The target is the enamine deaminase RidA (YjgF/YER057c/UK114 family) from Actinomycetota.

Target sequence: MSRESVDAPGCGHATPIPAASRIGPLLASSVVAPYDVGTREVPADAGEQVANVFRRAGLILAAADAGWADVLRITFFTTGPATRDAIDRVWTEHFPDPESRPARHTQLVTLPAGMEVQCEFLAVLPA

Starting nanobody binder, numbered sequentially along the chain: DVQLQASGGGSVQAGGSLRLSCVASQNISSFYAVGWYRQVPGSQRERVALIVDDYILAAGSVEGRFTISRDNAKNSIYLQMNNLKPEDSAVYYCRAIDRRYYWGQGTQVTVSS

A model of the two together, with the target as the first chain:
């Protein structure tokens, strides 16, 4: 199986990394930043940043011909506890069945100025 | 169960136009993504155009020639195909995604030189 880069318009990086990388059924995203879609603008509100991270992750999934049901794990990177309630709300909207949710881990980190949340995800694509 | 019914395929000369339609059995606003894929024999299905929320993901090869749209009131997804080329010949499938994946039956598009 060869490795393929996934490009999602509006989700590009300033550095030489793809939006995601795929080998066979395995898809791994690069960093998913909280920009307004199609811009490099980070909203001040943490809830809006969380919504942006999920929206951009959804675009990457769609660009890989995948969906939220294929997500195995999401790791969140946050600057403080204020984002957790916002993450939980959007999380339960995307993953309402408690018997079928991705694995989740949240790490407290330093992020670029203005950002309060980022994520990365792993997905398993259908055969 | 979700059903997607595609129509509008046919034969056309290069440079011509076709409009594909796909009618869903349920409210299309409930889907995370809706759109069109195509497949030539011996190849994998490839994305032609997909609407994800309000964002459009379109293949570079059709950019400027194909326009995807939806009509929520009619539960319909459309693909307007202009300036068709022989390499656009394929079976076209509509697709919907929520927590599951749904495919329509294919509709054949044939573009002759």
């Amino acid at each position: 199986m060869s490795r393929e880069s996934v490009d999602a318009p509006g989700c590009g990086h300033a550095t030489p990394i793809p939006a995601a990388s795929r080998i066979g059924p395995l898809l791994a995203s690069s960093v998913v930043a909280p920009y307004d879609v199609g811009t490099r603008e980070v909203p001040a509100d943490a809830g809006e940043q969380v919504a942006n991270v999920f929206r951009r992750a959804g675009l990457i999934l769609a660009a890989a011909d995948a969906g939220w049901a294929d997500v195995l794990r999401i790791t969140f990177f946050t600057t403080g506890p204020a984002t957790r309630d916002a993450i939980d709300r959007v999380w339960t909207e995307h993953f309402p069945d408690p018997e079928s949710r991705p694995a989740r881990h949240t790490q407290l980190v330093t992020l670029p100025a203005g950002m309060e949340v980022q994520c990365e995800f792993l997905a398993v694509l259908p055969a | 169960d979700v059903q997607l019914q595609a129509s509008g395929g046919g034969s056309v000369q290069a440079g011509g136009s076709l409009r594909l339609s796909c009618v869903a059995s349920q409210n299309i606003s409930s889907f995370y993504a809706v759109g069109w894929y195509r497949q030539v024999p011996g190849s994998q299905r490839e994305r032609v155009a997909l609407i994800v929320d309000d964002y459009i993901l379109a293949a570079g090869s059709v950019e400027g020639r194909f326009t995807i749209s939806r009509d929520n009131a009619k539960n319909s997804i459309y693909l307007q195909m202009n300036n068709l080329k022989p390499e656009d010949s394929a079976v076209y499938y509509c697709r919907a995604i929520d927590r599951r994946y749904y495919w329509g039956q294919g509709t054949q598009v044939t573009v002759s030189s």

All structures and binding outcomes here are computed predictions, and none has been measured experimentally.

## Candidate 1

Introducing R95T+Y101S into CDR3 gives a decline in predicted binding, so the starting design remains the parent sequence. Binder Y101 lies against target A66, G67 and D70, hydrogen bonding to D70 and the G67 backbone, while binder R95 only grazes target D65. The variant cannot be placed reliably. Serine is probably too short to replace the ring, although the changes are not separated.

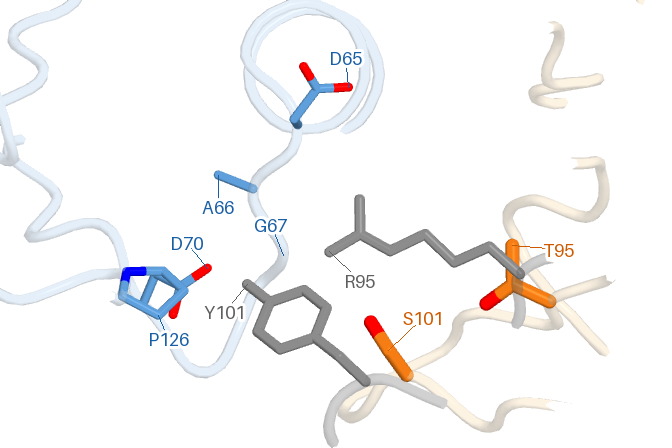
R95T+Y101S beside target D65, A66, G67, D70 and P126, with old side chains gray, new ones orange and target residues blue. Throughout, dashed lines are the polar contacts of just the one model drawn; only those that persist from model to model count as bonds in the text.

## Candidate 2

Per the model, binding after Y32M+D98G moves upward, and both changes are carried forward. In CDR1, Y32 contacts target G58 and W68 and hydrogen bonds to the G58 backbone. Methionine gives up G58 but keeps W68 and reaches target L61, A62 and G67, suggesting that nonpolar coverage matters more than that bond. CDR3 position 98 has no persistent contact before or after, yet may contribute. Binder Y55 and R99 lose target P9 and P96, respectively.

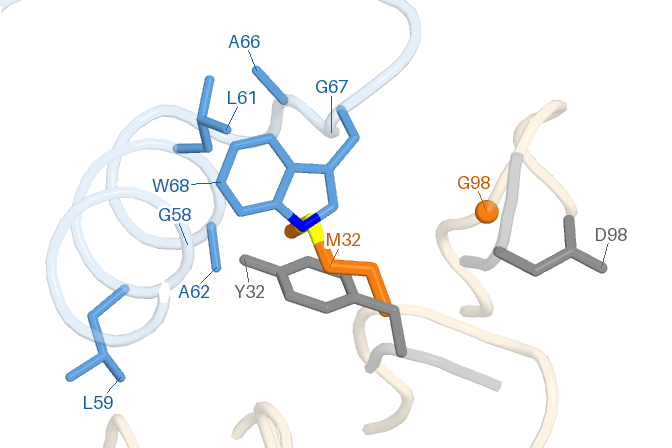
Y32M+D98G with target G58, L61, A62, G67 and W68.

## Candidate 3

With L57M+I97N+G98K+R99A, the predicted interaction is severely undermined, and the changes are discarded. In CDR2, L57 covers a hydrophobic patch of target P9, L59, A62 and A63, whereas the altered CDR3 residues make marginal contact at most. No dependable pose emerges. Disturbed packing or a reshaped CDR3 could be responsible.

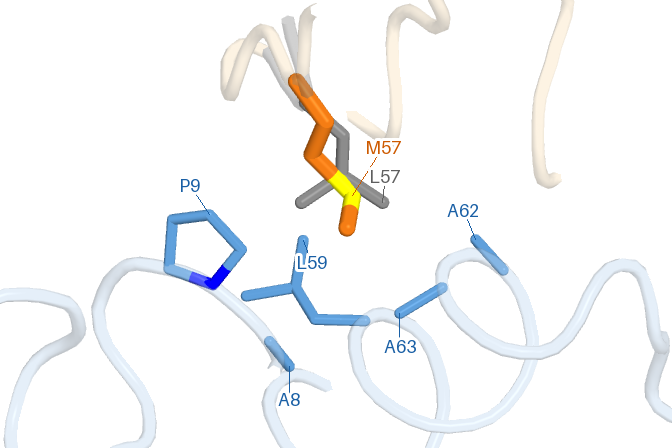
L57M with target P9, L59, A62 and A63.

## Candidate 4

For the binder carrying Y55L+L57Q+R99Y+Y101P, modelled association is on par with the parent sequence, which is retained. CDR2 contacts shrink to target V37 for L55 and target P9 for Q57, and binder P101 loses the tyrosine's hydrogen bonds. However, binder Y99 rests against target W68 and A69 with backbone-to-backbone hydrogen bonds. Binder D53 and R95 gain salt bridges to target R55 and D65, respectively, and binder M32 reaches target G58. Gains and losses appear to cancel.

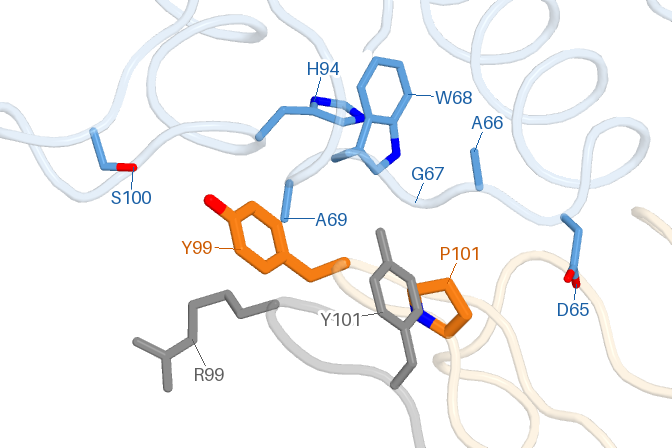
R99Y+Y101P with target D65, A66, G67, W68 and A69.

## Candidate 5

The M32F variant is predicted to bind the target better and becomes the parent sequence. Phenylalanine keeps target A62, G67 and W68 and exchanges L61 for G58, while binder framework residue R47 gains a hydrogen bond to the target A62 backbone. A rigid, flat ring plausibly suits a surface where glycine and alanine leave the helix backbone exposed.

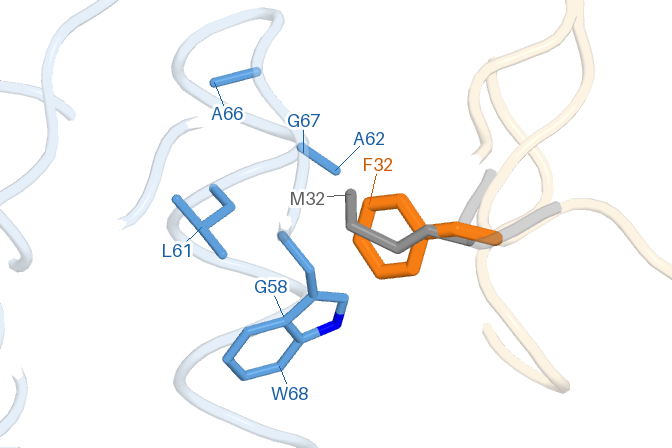
M32F with target G58, L61, A62, G67 and W68.

## Candidate 6

Introducing Y101H yields an improvement in computed binding, and the change is kept. Histidine preserves the hydrogen bond to target D70 and contact with P126, loses the bond to the G67 backbone, and adds contact with A66. Binder R95 now hydrogen bonds to the target D65 backbone, and binder I97 meets target A66. The smaller polar ring may let CDR3 settle closer to this target loop.

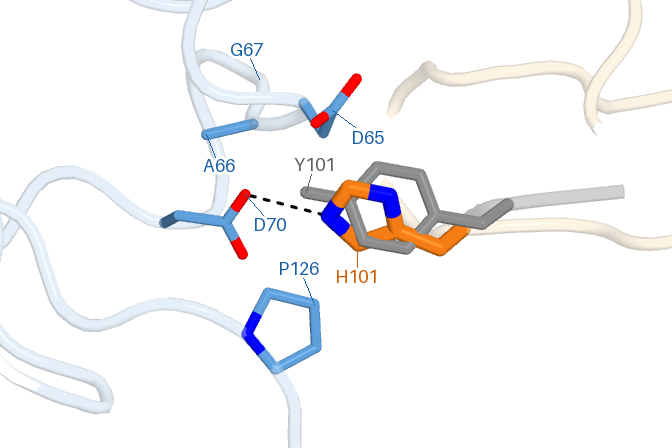
Y101H with target D65, A66, G67, D70 and P126.

## Candidate 7

After I28P+V52A+L57F+R99K, modelled binding rises, and the whole set enters the parent sequence. In CDR2, shortening V52 gives up target L59 and most contact with A62, while F57 adds target L59 to the P9, A62 and A63 that leucine covers. The larger ring may take over the valine's role, but no change is isolated. Binder P28 in CDR1 makes no lasting contact, and K99 only brushes target A69. Binder Y55 loses target R55, and binder R95 loses its backbone bond to target D65.

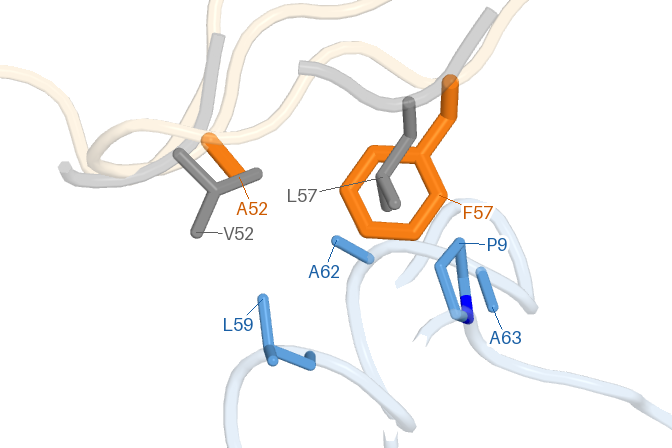
V52A+L57F with target P9, L59, A62 and A63.

## Candidate 8

Owing to D53Y+R95T, the computed interaction is greatly weakened, and neither change is kept. In CDR2, D53 only skims target R55, whereas tyrosine lies against target R55 and G58 and hydrogen bonds to W68 and H94. Binder T95 loses the arginine's faint contacts. CDR3 gains backbone bonds to target W68, but binder F32, Y55 and I97 lose target G67, L59 and A66, respectively. The new contacts may come at the cost of a better existing fit.

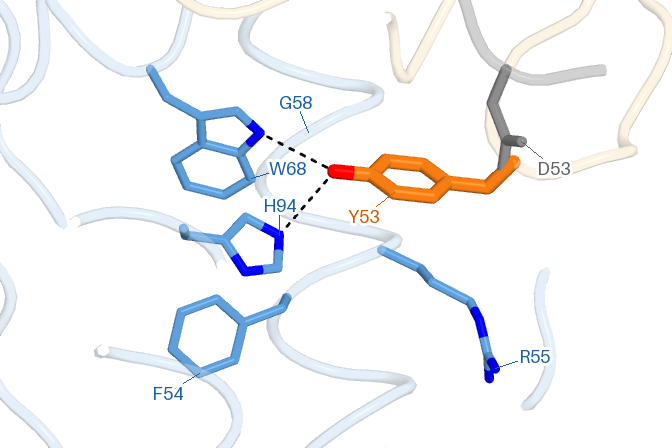
D53Y with target R55, G58, W68 and H94.

## Candidate 9

For the binder carrying L50D+H101N, predicted association is strongly disfavored, and the parent sequence stands. In CDR2, L50 sits against target A62, where aspartate would bring a charge onto a nonpolar surface. Asparagine at binder position 101 may also fail to reproduce the ring's fit against target A66, D70 and P126. Both explanations are tentative, since the variant has no reliable pose.

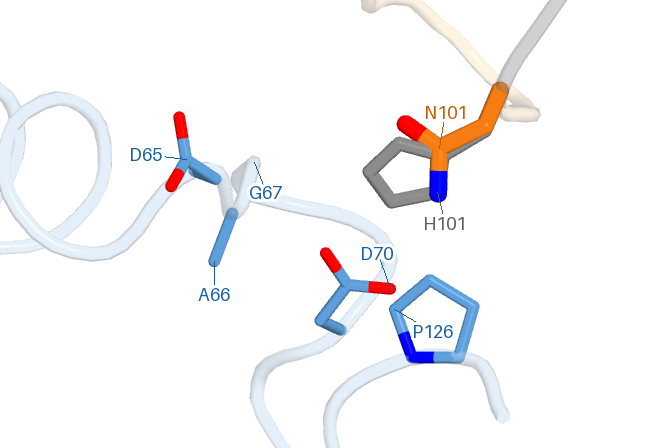
H101N, laid onto the parent sequence's pose, with target A66, D70 and P126.

## Candidate 10

The Y55E variant is expected to bind about as well as the parent sequence and is not adopted. Binder Y55 contacts target V37 and L59. Glutamate keeps L59, loses V37 and forms a salt bridge with target R55, apparently an even trade where the hydrophobic patch borders a positive charge.

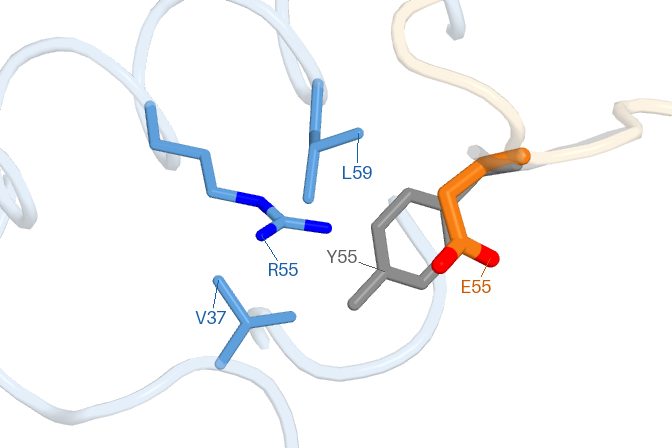
Y55E with target V37, R55 and L59.

## Candidate 11

Introducing D53S produces no appreciable shift in predicted binding, so aspartate stays. Binder D53 has only glancing contact with target R55, and serine has no stable contact. The charge therefore seems to contribute little in this parent sequence.

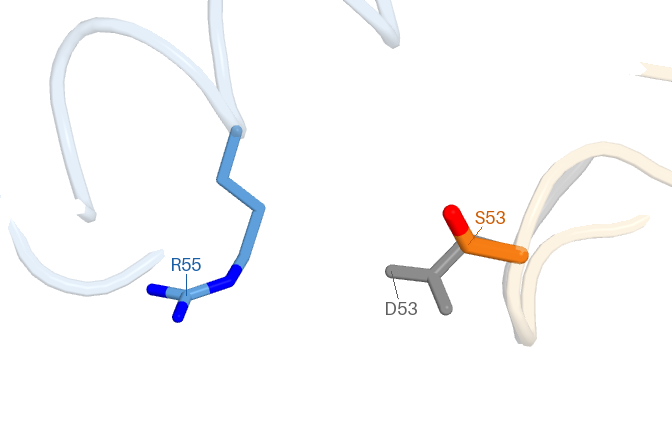
D53S with target R55.

## Candidate 12

Per the model, binding after F32N+L50S+F57R+G98Q moves sharply downward, and the changes are dropped. Binder F32, L50 and F57 all converge on target A62 and together cover its largely nonpolar surroundings. Polar or charged replacements would be expected to suit this surface poorly, and the variant finds no convincing placement. G98Q in CDR3 may also contribute.

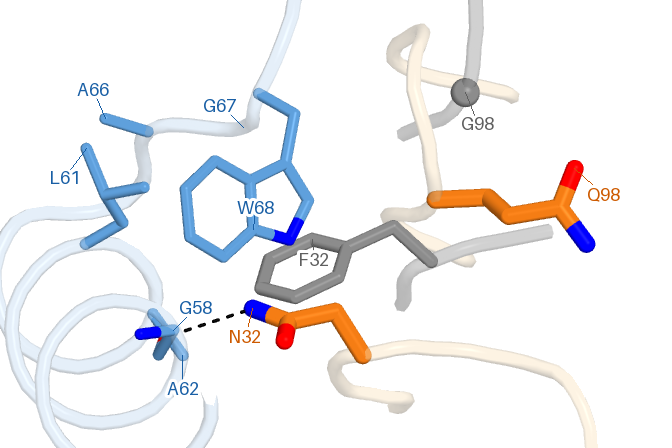
F32N+G98Q with target G58, A62, G67 and W68.

## Candidate 13

Due to G98I, the modelled interaction is heavily undermined, and glycine is retained. Binder G98 makes only slight contact with target A69, and the variant's pose is uncertain, so contacts do not explain the result. CDR3 may need a backbone shape that a bulky, β-branched residue resists.

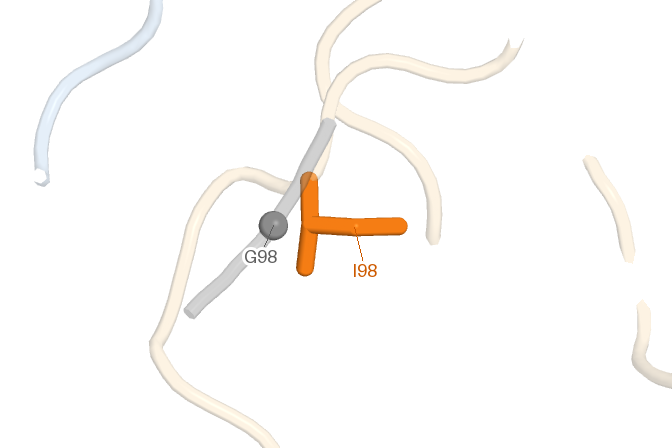
G98I in the binder, with no target residue near enough to be drawn.

## Candidate 14

With F57I+H101G, computed association is far less favorable than for the parent sequence, which is unchanged. Isoleucine is hydrophobic but may not span target P9, L59, A62 and A63 as the ring does. Glycine removes the side chain that hydrogen bonds to target D70. The complex is not modelled with confidence, and either change could dominate.

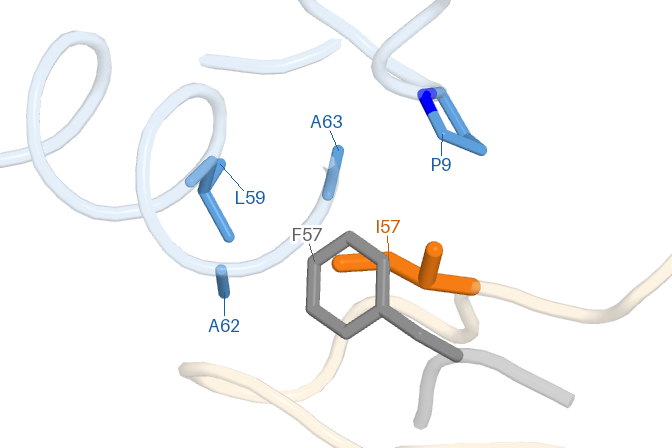
F57I with target P9, L59, A62 and A63.

## Candidate 15

The R95L+H101F variant is predicted to bind much worse and is set aside. Phenylalanine retains a ring but cannot hydrogen bond to target D70, and leucine removes a positive charge near target D65. Nonpolar residues may be a poor match for this acidic region, though no trustworthy pose is available to support that reading.

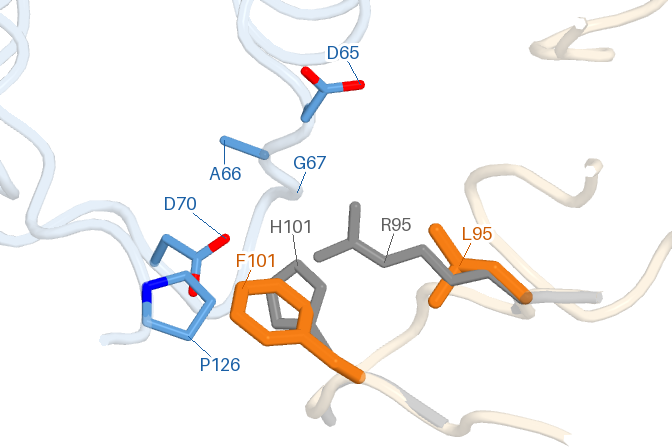
R95L+H101F, laid onto the parent sequence's pose, with target D65, A66, D70 and P126.

## Candidate 16

Introducing I97L+H101Y brings a large decline in predicted binding, and neither change is adopted. Binder residue 97 shifts from target A66 to A62, which binder F57 no longer contacts, while binder R47 gains target A63. Binder Y101 touches target G67, D70 and P126 but lacks the histidine's A66 contact and D70 hydrogen bond. This agrees with candidate 6, although tyrosine forms that bond in earlier designs, so I97L may add to the loss.

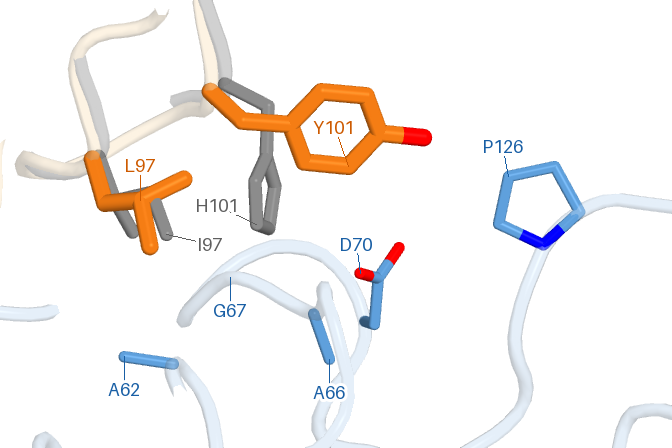
I97L+H101Y, with the old binder laid onto the new pose, beside target A62, A66, G67, D70 and P126.

## Final design

The best design is candidate 7, with a confidently modelled interface and far better predicted binding than the start. It carries I28P+Y32F+V52A+L57F+D98G+R99K+Y101H.

Final sequence: DVQLQASGGGSVQAGGSLRLSCVASQNPSSFFAVGWYRQVPGSQRERVALIADDYIFAAGSVEGRFTISRDNAKNSIYLQMNNLKPEDSAVYYCRAIGKRHYWGQGTQVTVSS

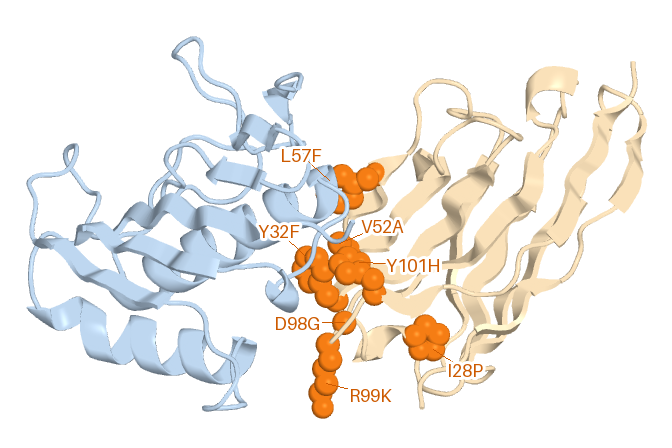
The final complex, with the target pale blue, the binder pale orange and side chains that differ from the start as orange spheres.

The predictions favor nonpolar coverage of the target helix around A62. Binder F32 covers target G58, A62, G67 and W68, binder L50 meets A62, and binder F57 spans P9, L59, A62 and A63. Of these, only phenylalanine at 32 is supported by an isolated change.

The adjoining acidic region favors polar partners. Binder framework residues Y37 and R47, never varied, engage target D65 through a hydrogen bond and a salt bridge, respectively, and R47 also bonds to the target backbone at A62 and A63. Binder I97 rests on target A66, and histidine is preferred over tyrosine at binder position 101, facing target D70.

Binder position 55 accepts tyrosine or glutamate, and 53 accepts aspartate or serine. The predictions argue against isoleucine at 98. On the less direct evidence of combined changes, they also disfavor tyrosine at 53, replacing R95, placing strongly polar residues across 32, 50 and 57, and losing the hydrogen bond from 101 without compensating contacts.